Changing an antibody against an Actinopolymorpha dioxygenase family protein

The target is a 2,4'-dihydroxyacetophenone dioxygenase family protein from Actinopolymorpha.

Target sequence: MTERQRQPANSADSADIVFGKVTESEGVLQEIAIAAMPDDDRIWVEQEKDVWFRPLMFNTVVGQWCNLLRVTRSGVVSRHRHPAAVYGYVIKGKWHYYEHPWVAEAGHFVYEPPGEIHTLTVPEDCSEMVTFFNITGAMIYLDADGRQIGYEDVWTKIELCRAHYAKVGLGADFVEQFIR

Starting antibody Fv, numbered sequentially along each chain: VH: EVQLVESGPALVKPTQTLTLTCSFSGFSLSASRTSISWIRQPPGKALEWLALIDLNEDSNYITYSSSLKTRLTISKDTSKSQVVLTMTNMDPVDTATYYCARGRFIEEVYAWAFDLWGRGTLVTVSS VL: QPVLTQPPSASGTPGQRVTISCSGSSSNIGFDSVSWYQQVPGTAPKLLIYGNNQRPSGVPDRFSGSKSATSASLAISGLQSEDEADYYCAARDISSNIPGVFGGGTKLTVL

Computed backbone of the complex, before any changes:
Amino acid sequence: MTERQRQPANSADSADIVFGKVTESEGVLQEIAIAAMPDDDRIWVEQEKDVWFRPLMFNTVVGQWCNLLRVTRSGVVSRHRHPAAVYGYVIKGKWHYYEHPWVAEAGHFVYEPPGEIHTLTVPEDCSEMVTFFNITGAMIYLDADGRQIGYEDVWTKIELCRAHYAKVGLGADFVEQFIR
Amino acid sequence: EVQLVESGPALVKPTQTLTLTCSFSGFSLSASRTSISWIRQPPGKALEWLALIDLNEDSNYITYSSSLKTRLTISKDTSKSQVVLTMTNMDPVDTATYYCARGRFIEEVYAWAFDLWGRGTLVTVSS
Amino acid sequence: QPVLTQPPSASGTPGQRVTISCSGSSSNIGFDSVSWYQQVPGTAPKLLIYGNNQRPSGVPDRFSGSKSATSASLAISGLQSEDEADYYCAARDISSNIPGVFGGGTKLTVL
Repeated sequence: MTERQRQPANSADSADIVFGKVTESEGVLQEIAIAAMPDDDRIWVEQEKDVWFRPLMFNTVVGQWCNLLRVTRSGVVSRHRHPAAVYGYVIKGKWHYYEHPWVAEAGHFVYEPPGEIHTLTVPEDCSEMVTFFNITGAMIYLDADGRQIGYEDVWTKIELCRAHYAKVGLGADFVEQFIR
Repeated sequence: EVQLVESGPALVKPTQTLTLTCSFSGFSLSASRTSISWIRQPPGKALEWLALIDLNEDSNYITYSSSLKTRLTISKDTSKSQVVLTMTNMDPVDTATYYCARGRFIEEVYAWAFDLWGRGTLVTVSS
Repeated sequence: QPVLTQPPSASGTPGQRVTISCSGSSSNIGFDSVSWYQQVPGTAPKLLIYGNNQRPSGVPDRFSGSKSATSASLAISGLQSEDEADYYCAARDISSNIPGVFGGGTKLTVL
């Protein structure tokens, strides 16, 4: 009764024994499939003047999040360090890092290795950029001298969303749909 | 020894295409945060930046001076340790000494500089 | 493309101190570190100062640099006849993403 045994396929009395079929794993989390560019501008959460993020997924088990970043001004946005890798895909406009010679433009994929410091800048001929970022761990914000002046992780981003969505009338729990 | 050497014709006729080669030695193409720029200097005049190519062999990034963009092409051949610049439709006003220069991010001071220059090659454009 | 502003000429006698100014904007000198290049007549430019005030190996300590706001300065103390050259400042312009915006150059004459 409690025994479970596989038998060779050539056994005549066991001809109906088949290998198990692949089934879904227990505890599979609910998928997310959403339009990244929102129709409702209230979904954009302000980080600072002319800089917003749009949450897509907050993975609290891994400490990882995905968002769009939208910048509607030129100039330096931030200097920051990523303790873990960052993956980006540019949807609109362009931007560059002071520390590198290249420019990221719409359609570009960017891999940012762990531990580097980046000074994100939108060039003066660009009025708006939108980039998808997948970020693990943290963002450590720095001043020009390399001193830490700010910190973000998946938890601080969730709390920013709660405060913003309460303020704009979507309700603080609106962020729950993005949390896994 | 780390060096850059420019090569190409000393004379070009108007409307012809100029091809210049920058040969480099003594440093790796896999070095991150390193670029080659072409910079020219008309006789008795100031330096003018023309074009940049990223030396990281996993990068295809190129950029040009906006005023000359339609006339310039820059490329690299990592197997030969060379960077090549072409400039179409040459005119006597393009008479200049042409330099290649290495741009490097110097981590100790968190800054870029052109830390290595070739000797330059004079290109005269006349009939 | 943007340019940095330098005086077209400067002069001094041996042993004097001479300064050469370089003026830019918030998107170049105001953001980036300034580098200086010496060009002896008939030769290629050579890096003289990087990171605003650092000298490469082989550059005498009578050359010094400084930066304040959107301006930079190169100082040459104990002026010598071999210092007669053209001097260029440069910085990256982060707004237009030009990797080397040069000054117009300063011709230094040693009298």

Every structure and effect on binding here is a computer prediction, not a measurement.

1. Does heavy-chain E57Q+G103D with light-chain S33A+N97S make the antibody a weaker binder? No, predicted binding is about the same, and the starting design remains the baseline. Light-chain Asn97 rests against target His96, which the shorter serine only grazes. Light-chain position 33 gives up a faint touch on target Tyr98, and neither heavy-chain site makes steady contact before or after.

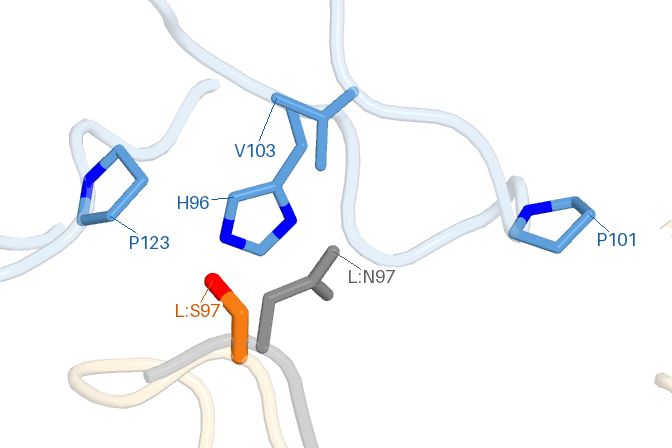
Light-chain N97S near target His96 and Pro123, with the old side chain gray, the new one orange and target residues blue. Throughout, dashed lines are the polar contacts of just the one model drawn; some don't hold up in repeat predictions, and the text doesn't count them.

2. Does heavy-chain R33F+A111H impair binding? Yes, predicted binding suffers, so the baseline stays. Heavy-chain Arg33 lies against target His100 and forms a salt bridge with target Glu116, which uncharged phenylalanine cannot do. Histidine adds bulk where heavy-chain Ala111 skims target Tyr98. The variant cannot be placed reliably on the target, and either change could be responsible.

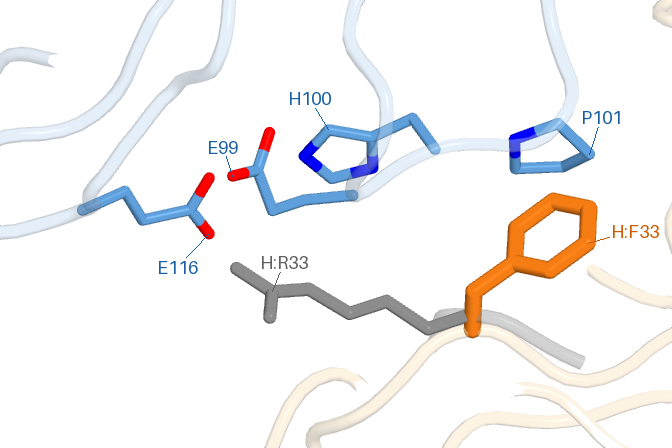
Heavy-chain R33F, overlaid on the baseline pose, near target His100 and Glu116.

3. What happens to binding when the antibody carries heavy-chain R33K+D54T? It is predicted to stay level, and neither change is kept. Lysine preserves the contact with target His100, and threonine takes over from aspartate against target Pro101. The salt bridge to target Glu116 disappears, suggesting it is dispensable in this setting.

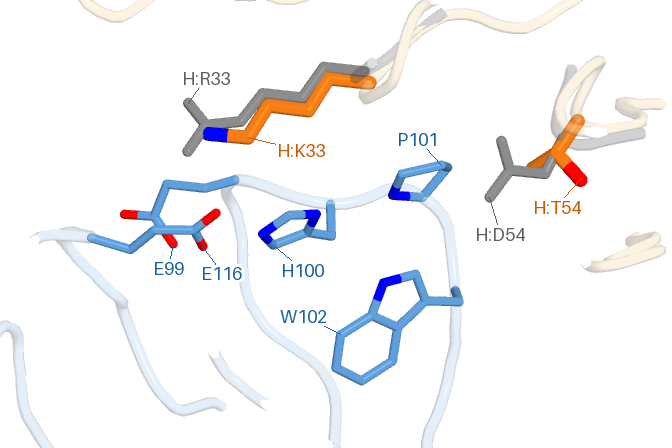
Heavy-chain R33K+D54T near target His100, Pro101 and Glu116.

4. Is there any binding benefit from heavy-chain Y110T+W112L with light-chain R92L+I94F? None: the set is a predicted liability and is dropped. All four original residues touch target Tyr98. The side chains of heavy-chain Tyr110, heavy-chain Trp112 and light-chain Arg92 also hydrogen-bond along the target's His96 to His100 stretch. Leucine cannot supply such bonds and threonine has less reach, but without a dependable model of the complex, the cause is uncertain.

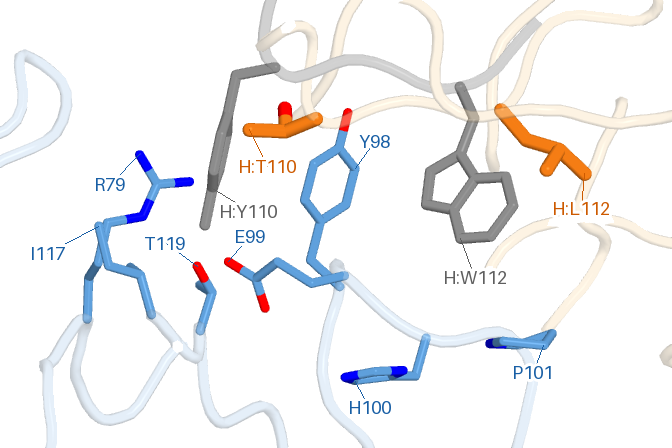
Heavy-chain Y110T+W112L, overlaid on the baseline pose, near target Arg79, Tyr98 and Glu99.

5. Does binding survive heavy-chain A111M with light-chain S33V intact? No, it weakens in the prediction, and the baseline holds. Both original residues are small and only brush target Tyr98. Larger ones may crowd that ring or the surrounding antibody loops, though no trustworthy structure emerges to confirm it.

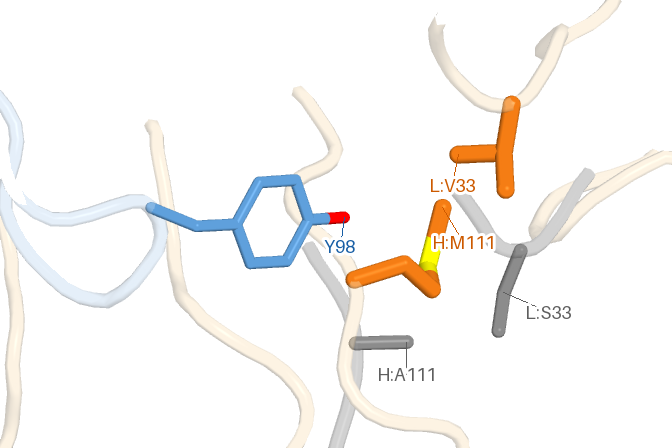
Heavy-chain A111M and light-chain S33V beside target Tyr98.

6. Does heavy-chain A111Y with light-chain S95L make a weaker binder? Yes, the variant is predicted to be weaker and is set aside. Light-chain Ser95 sits against target Glu124 and shares a backbone hydrogen bond with it, which leucine could in principle keep. Tyrosine again adds bulk near target Tyr98. Crowding is plausible, but the binding arrangement is unresolved and neither change is tested alone.

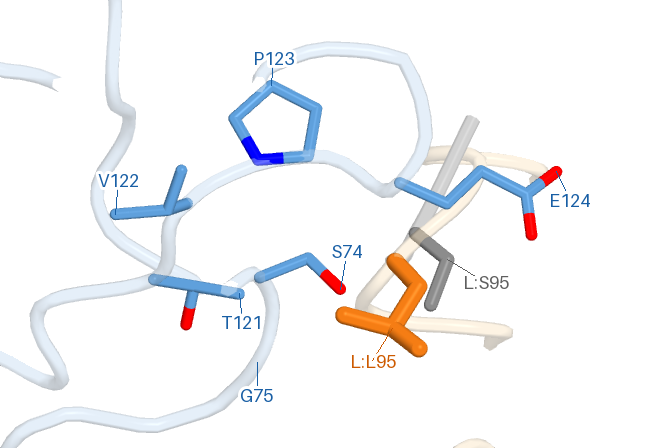
Light-chain S95L near target Pro123 and Glu124.

7. Does heavy-chain Y110T+W112I impair binding? Yes, modelled binding is impaired, so both aromatics stay. Heavy-chain Tyr110 touches target Arg79, Tyr98 and Ile117 and hydrogen-bonds to target Glu99. Heavy-chain Trp112 covers target Tyr98 through Pro101 and bonds to that tyrosine's backbone. The variant finds no convincing fit, perhaps because short, branched side chains cannot span the same surface.

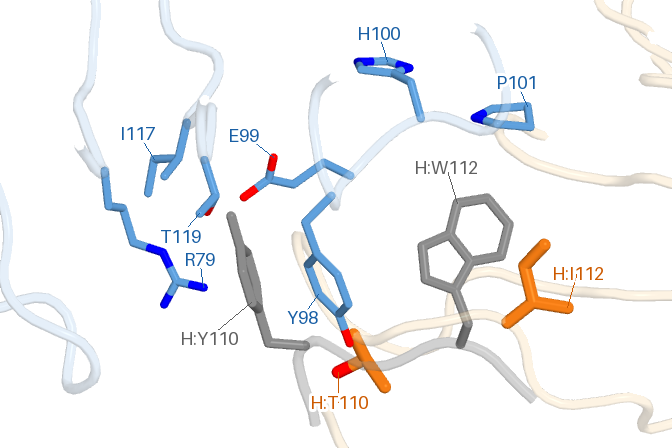
Heavy-chain Y110T+W112I, overlaid on the baseline pose, near target Tyr98 through Pro101.

8. What happens to binding with heavy-chain Y110L+A111S? It is expected to deteriorate, and the baseline is unchanged. Leucine is hydrophobic but lacks the flat ring and the hydroxyl that suit target Tyr98 and Glu99. Serine adds a polar group beside that same Tyr98. The antibody's placement is uncertain, so these remain possible explanations.

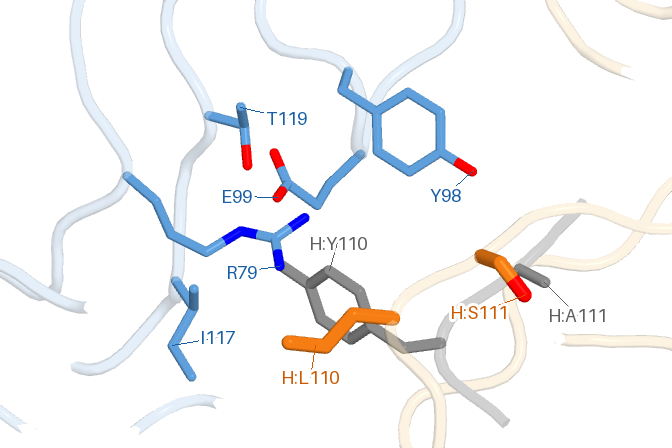
Heavy-chain Y110L+A111S near target Arg79, Tyr98 and Glu99.

9. Is there any binding benefit from light-chain F31Y+N97S? Yes, a predicted benefit, and this variant becomes the baseline. Light-chain Phe31 lies against target Val76, Tyr98 and Thr119. Tyrosine keeps the Tyr98 contact, meets target Thr121 and adds a hydrogen bond to target His96, while light-chain Ser97 merely grazes target Val103. The new hydroxyl is a likely contributor, since N97S also appears in the neutral first variant, but F31Y is not isolated.

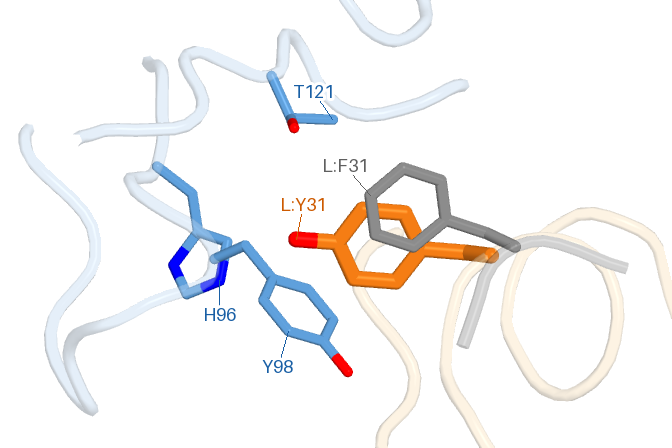
Light-chain F31Y near target His96, Tyr98 and Thr121, with the earlier antibody overlaid on the new pose.

10. Does binding survive heavy-chain F105K+Y110Q+A111D with light-chain S97I intact? No, predicted binding falls sharply, and the changes are discarded. Heavy-chain Phe105 and Tyr110 both press on target Tyr98 and Glu99, whereas light-chain Ser97 is peripheral. No reliable complex emerges, but trading both rings for flexible polar side chains probably costs packing, and the new aspartate may repel target Glu99.

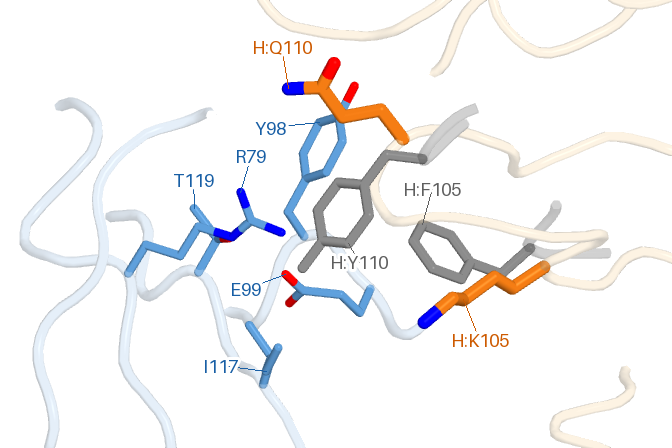
Heavy-chain F105K+Y110Q near target Arg79, Tyr98 and Glu99.

11. Does heavy-chain T34S+E107L make a weaker binder? No, it is predicted to make a stronger one, and both changes join the baseline. Neither original residue contacts the target steadily. Afterward, serine just brushes target Pro101 and leucine still makes no steady contact, so local contacts do not explain the gain. Elsewhere, light-chain Tyr31 reaches target Val76 and light-chain Ile94 gains a backbone hydrogen bond with target Glu124, although light-chain Ser26 loses its bond to that residue.

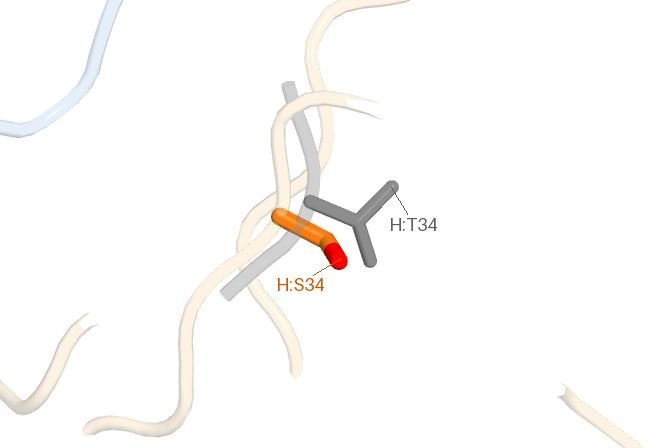
Heavy-chain T34S, with no target residue close enough to be drawn.

12. Does heavy-chain D54N with light-chain Y31S+D32G+S97N impair binding? Yes, severely in the prediction, so the baseline stands. Light-chain Tyr31 loses its ring contacts and its hydrogen bond to target His96, and light-chain Asp32 loses its bond to target Tyr98. Their small replacements hardly reach that tyrosine, and heavy-chain Asn54 only skims target Pro101. Light-chain Asn97 regains target His96, apparently too little to compensate.

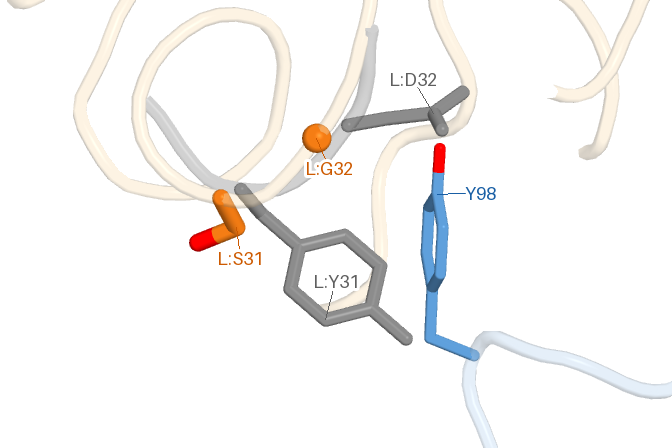
Light-chain Y31S+D32G beside target Tyr98, with the earlier antibody overlaid on the new pose.

13. What happens to binding with heavy-chain Y61R+W112M? It is predicted to deteriorate greatly, and neither change is kept. Heavy-chain Tyr61 lies across target Pro101, Trp102 and Val103, a largely nonpolar patch that may suit charged arginine poorly. Methionine lacks the ring NH through which heavy-chain Trp112 bonds to the target backbone. With no credible placement for the variant, both explanations are inferences.

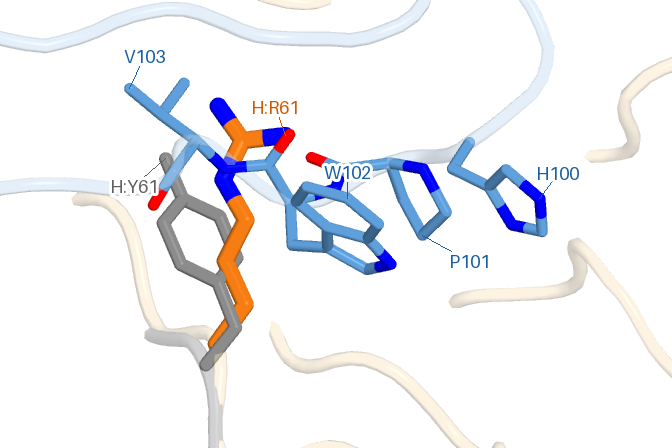
Heavy-chain Y61R, overlaid on the baseline pose, near target Pro101, Trp102 and Val103.

14. Is there any binding benefit from heavy-chain S32R with light-chain S33A+N52D+P99I? Yes, computed binding improves, and all four enter the baseline. Heavy-chain Ser32 has no steady contact, but the long, positive arginine forms a salt bridge with target Glu116. Light-chain position 33 still grazes target Tyr98, and light-chain positions 52 and 99 remain without steady contacts. Nearby, however, light-chain Ser95 and Ser96 gain backbone hydrogen bonds to target Asp125 and Lys94, respectively, and light-chain Ile98 meets target His96. The bridge and these loop contacts may together outweigh some lost packing on target Tyr98.

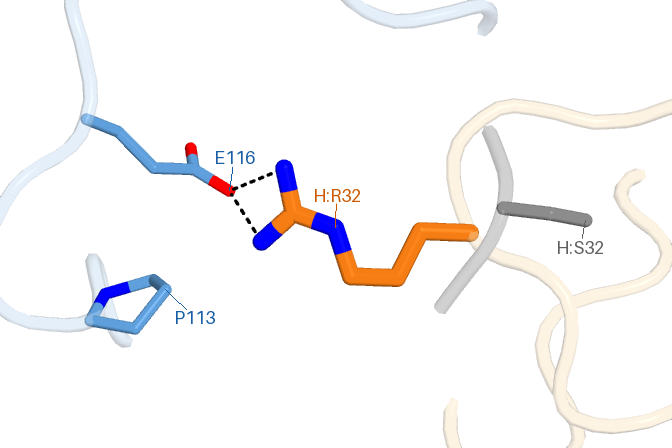
Heavy-chain S32R near target Pro113 and Glu116.

15. Does binding survive heavy-chain Y110K with light-chain S96L intact? No, predicted binding is far weaker, and the baseline is retained. Lysine keeps the backbone hydrogen bond to target Tyr98 but loses tyrosine's packing and its bond to target Glu99. Leucine leans on target Asp125, while the serine's backbone bond to target Lys94 disappears. Losing the ring probably matters, as every variant replacing heavy-chain Tyr110 fares worse, though always alongside other changes.

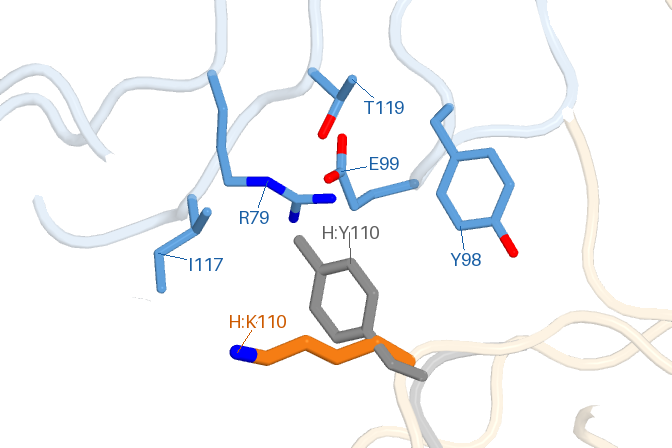
Heavy-chain Y110K near target Arg79, Tyr98 and Glu99.

The best design overall is variant 14, carrying heavy-chain S32R+T34S+E107L and light-chain F31Y+S33A+N52D+N97S+P99I. It is predicted to bind far better than the start, with moderate confidence in the modelled interface.

Final sequence: VH: EVQLVESGPALVKPTQTLTLTCSFSGFSLSARRSSISWIRQPPGKALEWLALIDLNEDSNYITYSSSLKTRLTISKDTSKSQVVLTMTNMDPVDTATYYCARGRFILEVYAWAFDLWGRGTLVTVSS VL: QPVLTQPPSASGTPGQRVTISCSGSSSNIGYDAVSWYQQVPGTAPKLLIYGDNQRPSGVPDRFSGSKSATSASLAISGLQSEDEADYYCAARDISSSIIGVFGGGTKLTVL

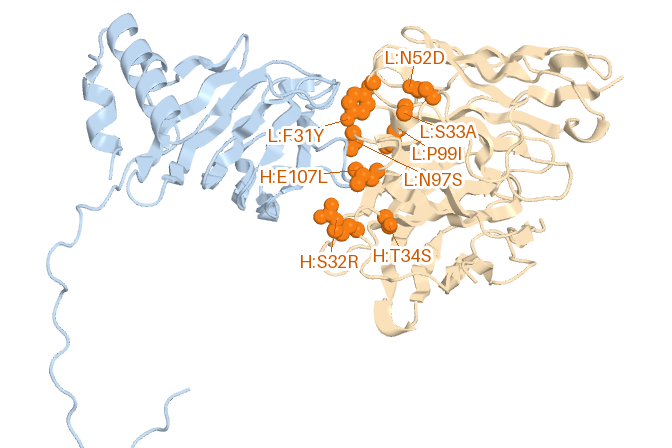
The final complex, with the target pale blue, the antibody pale orange and side chains that differ from the start as orange spheres.

The predictions favor aromatic side chains around the target's His96 to Val103 loop: heavy-chain Tyr61, Phe105, Tyr110 and Trp112, and light-chain Tyr31. The last three combine packing with hydrogen bonds. The favored design also offers target Glu116 positive charge from heavy-chain Arg32 and Arg33, bonds to the backbone of target Tyr98 through light-chain Arg92, and holds target Lys94, Glu124 and Asp125 through the backbone of light-chain residues 94 to 96.

Although the changes come in groups, the predictions consistently argue against replacing those rings with smaller or charged side chains, and against enlarging heavy-chain Ala111. They favor keeping both that position and light-chain position 33 small beside target Tyr98.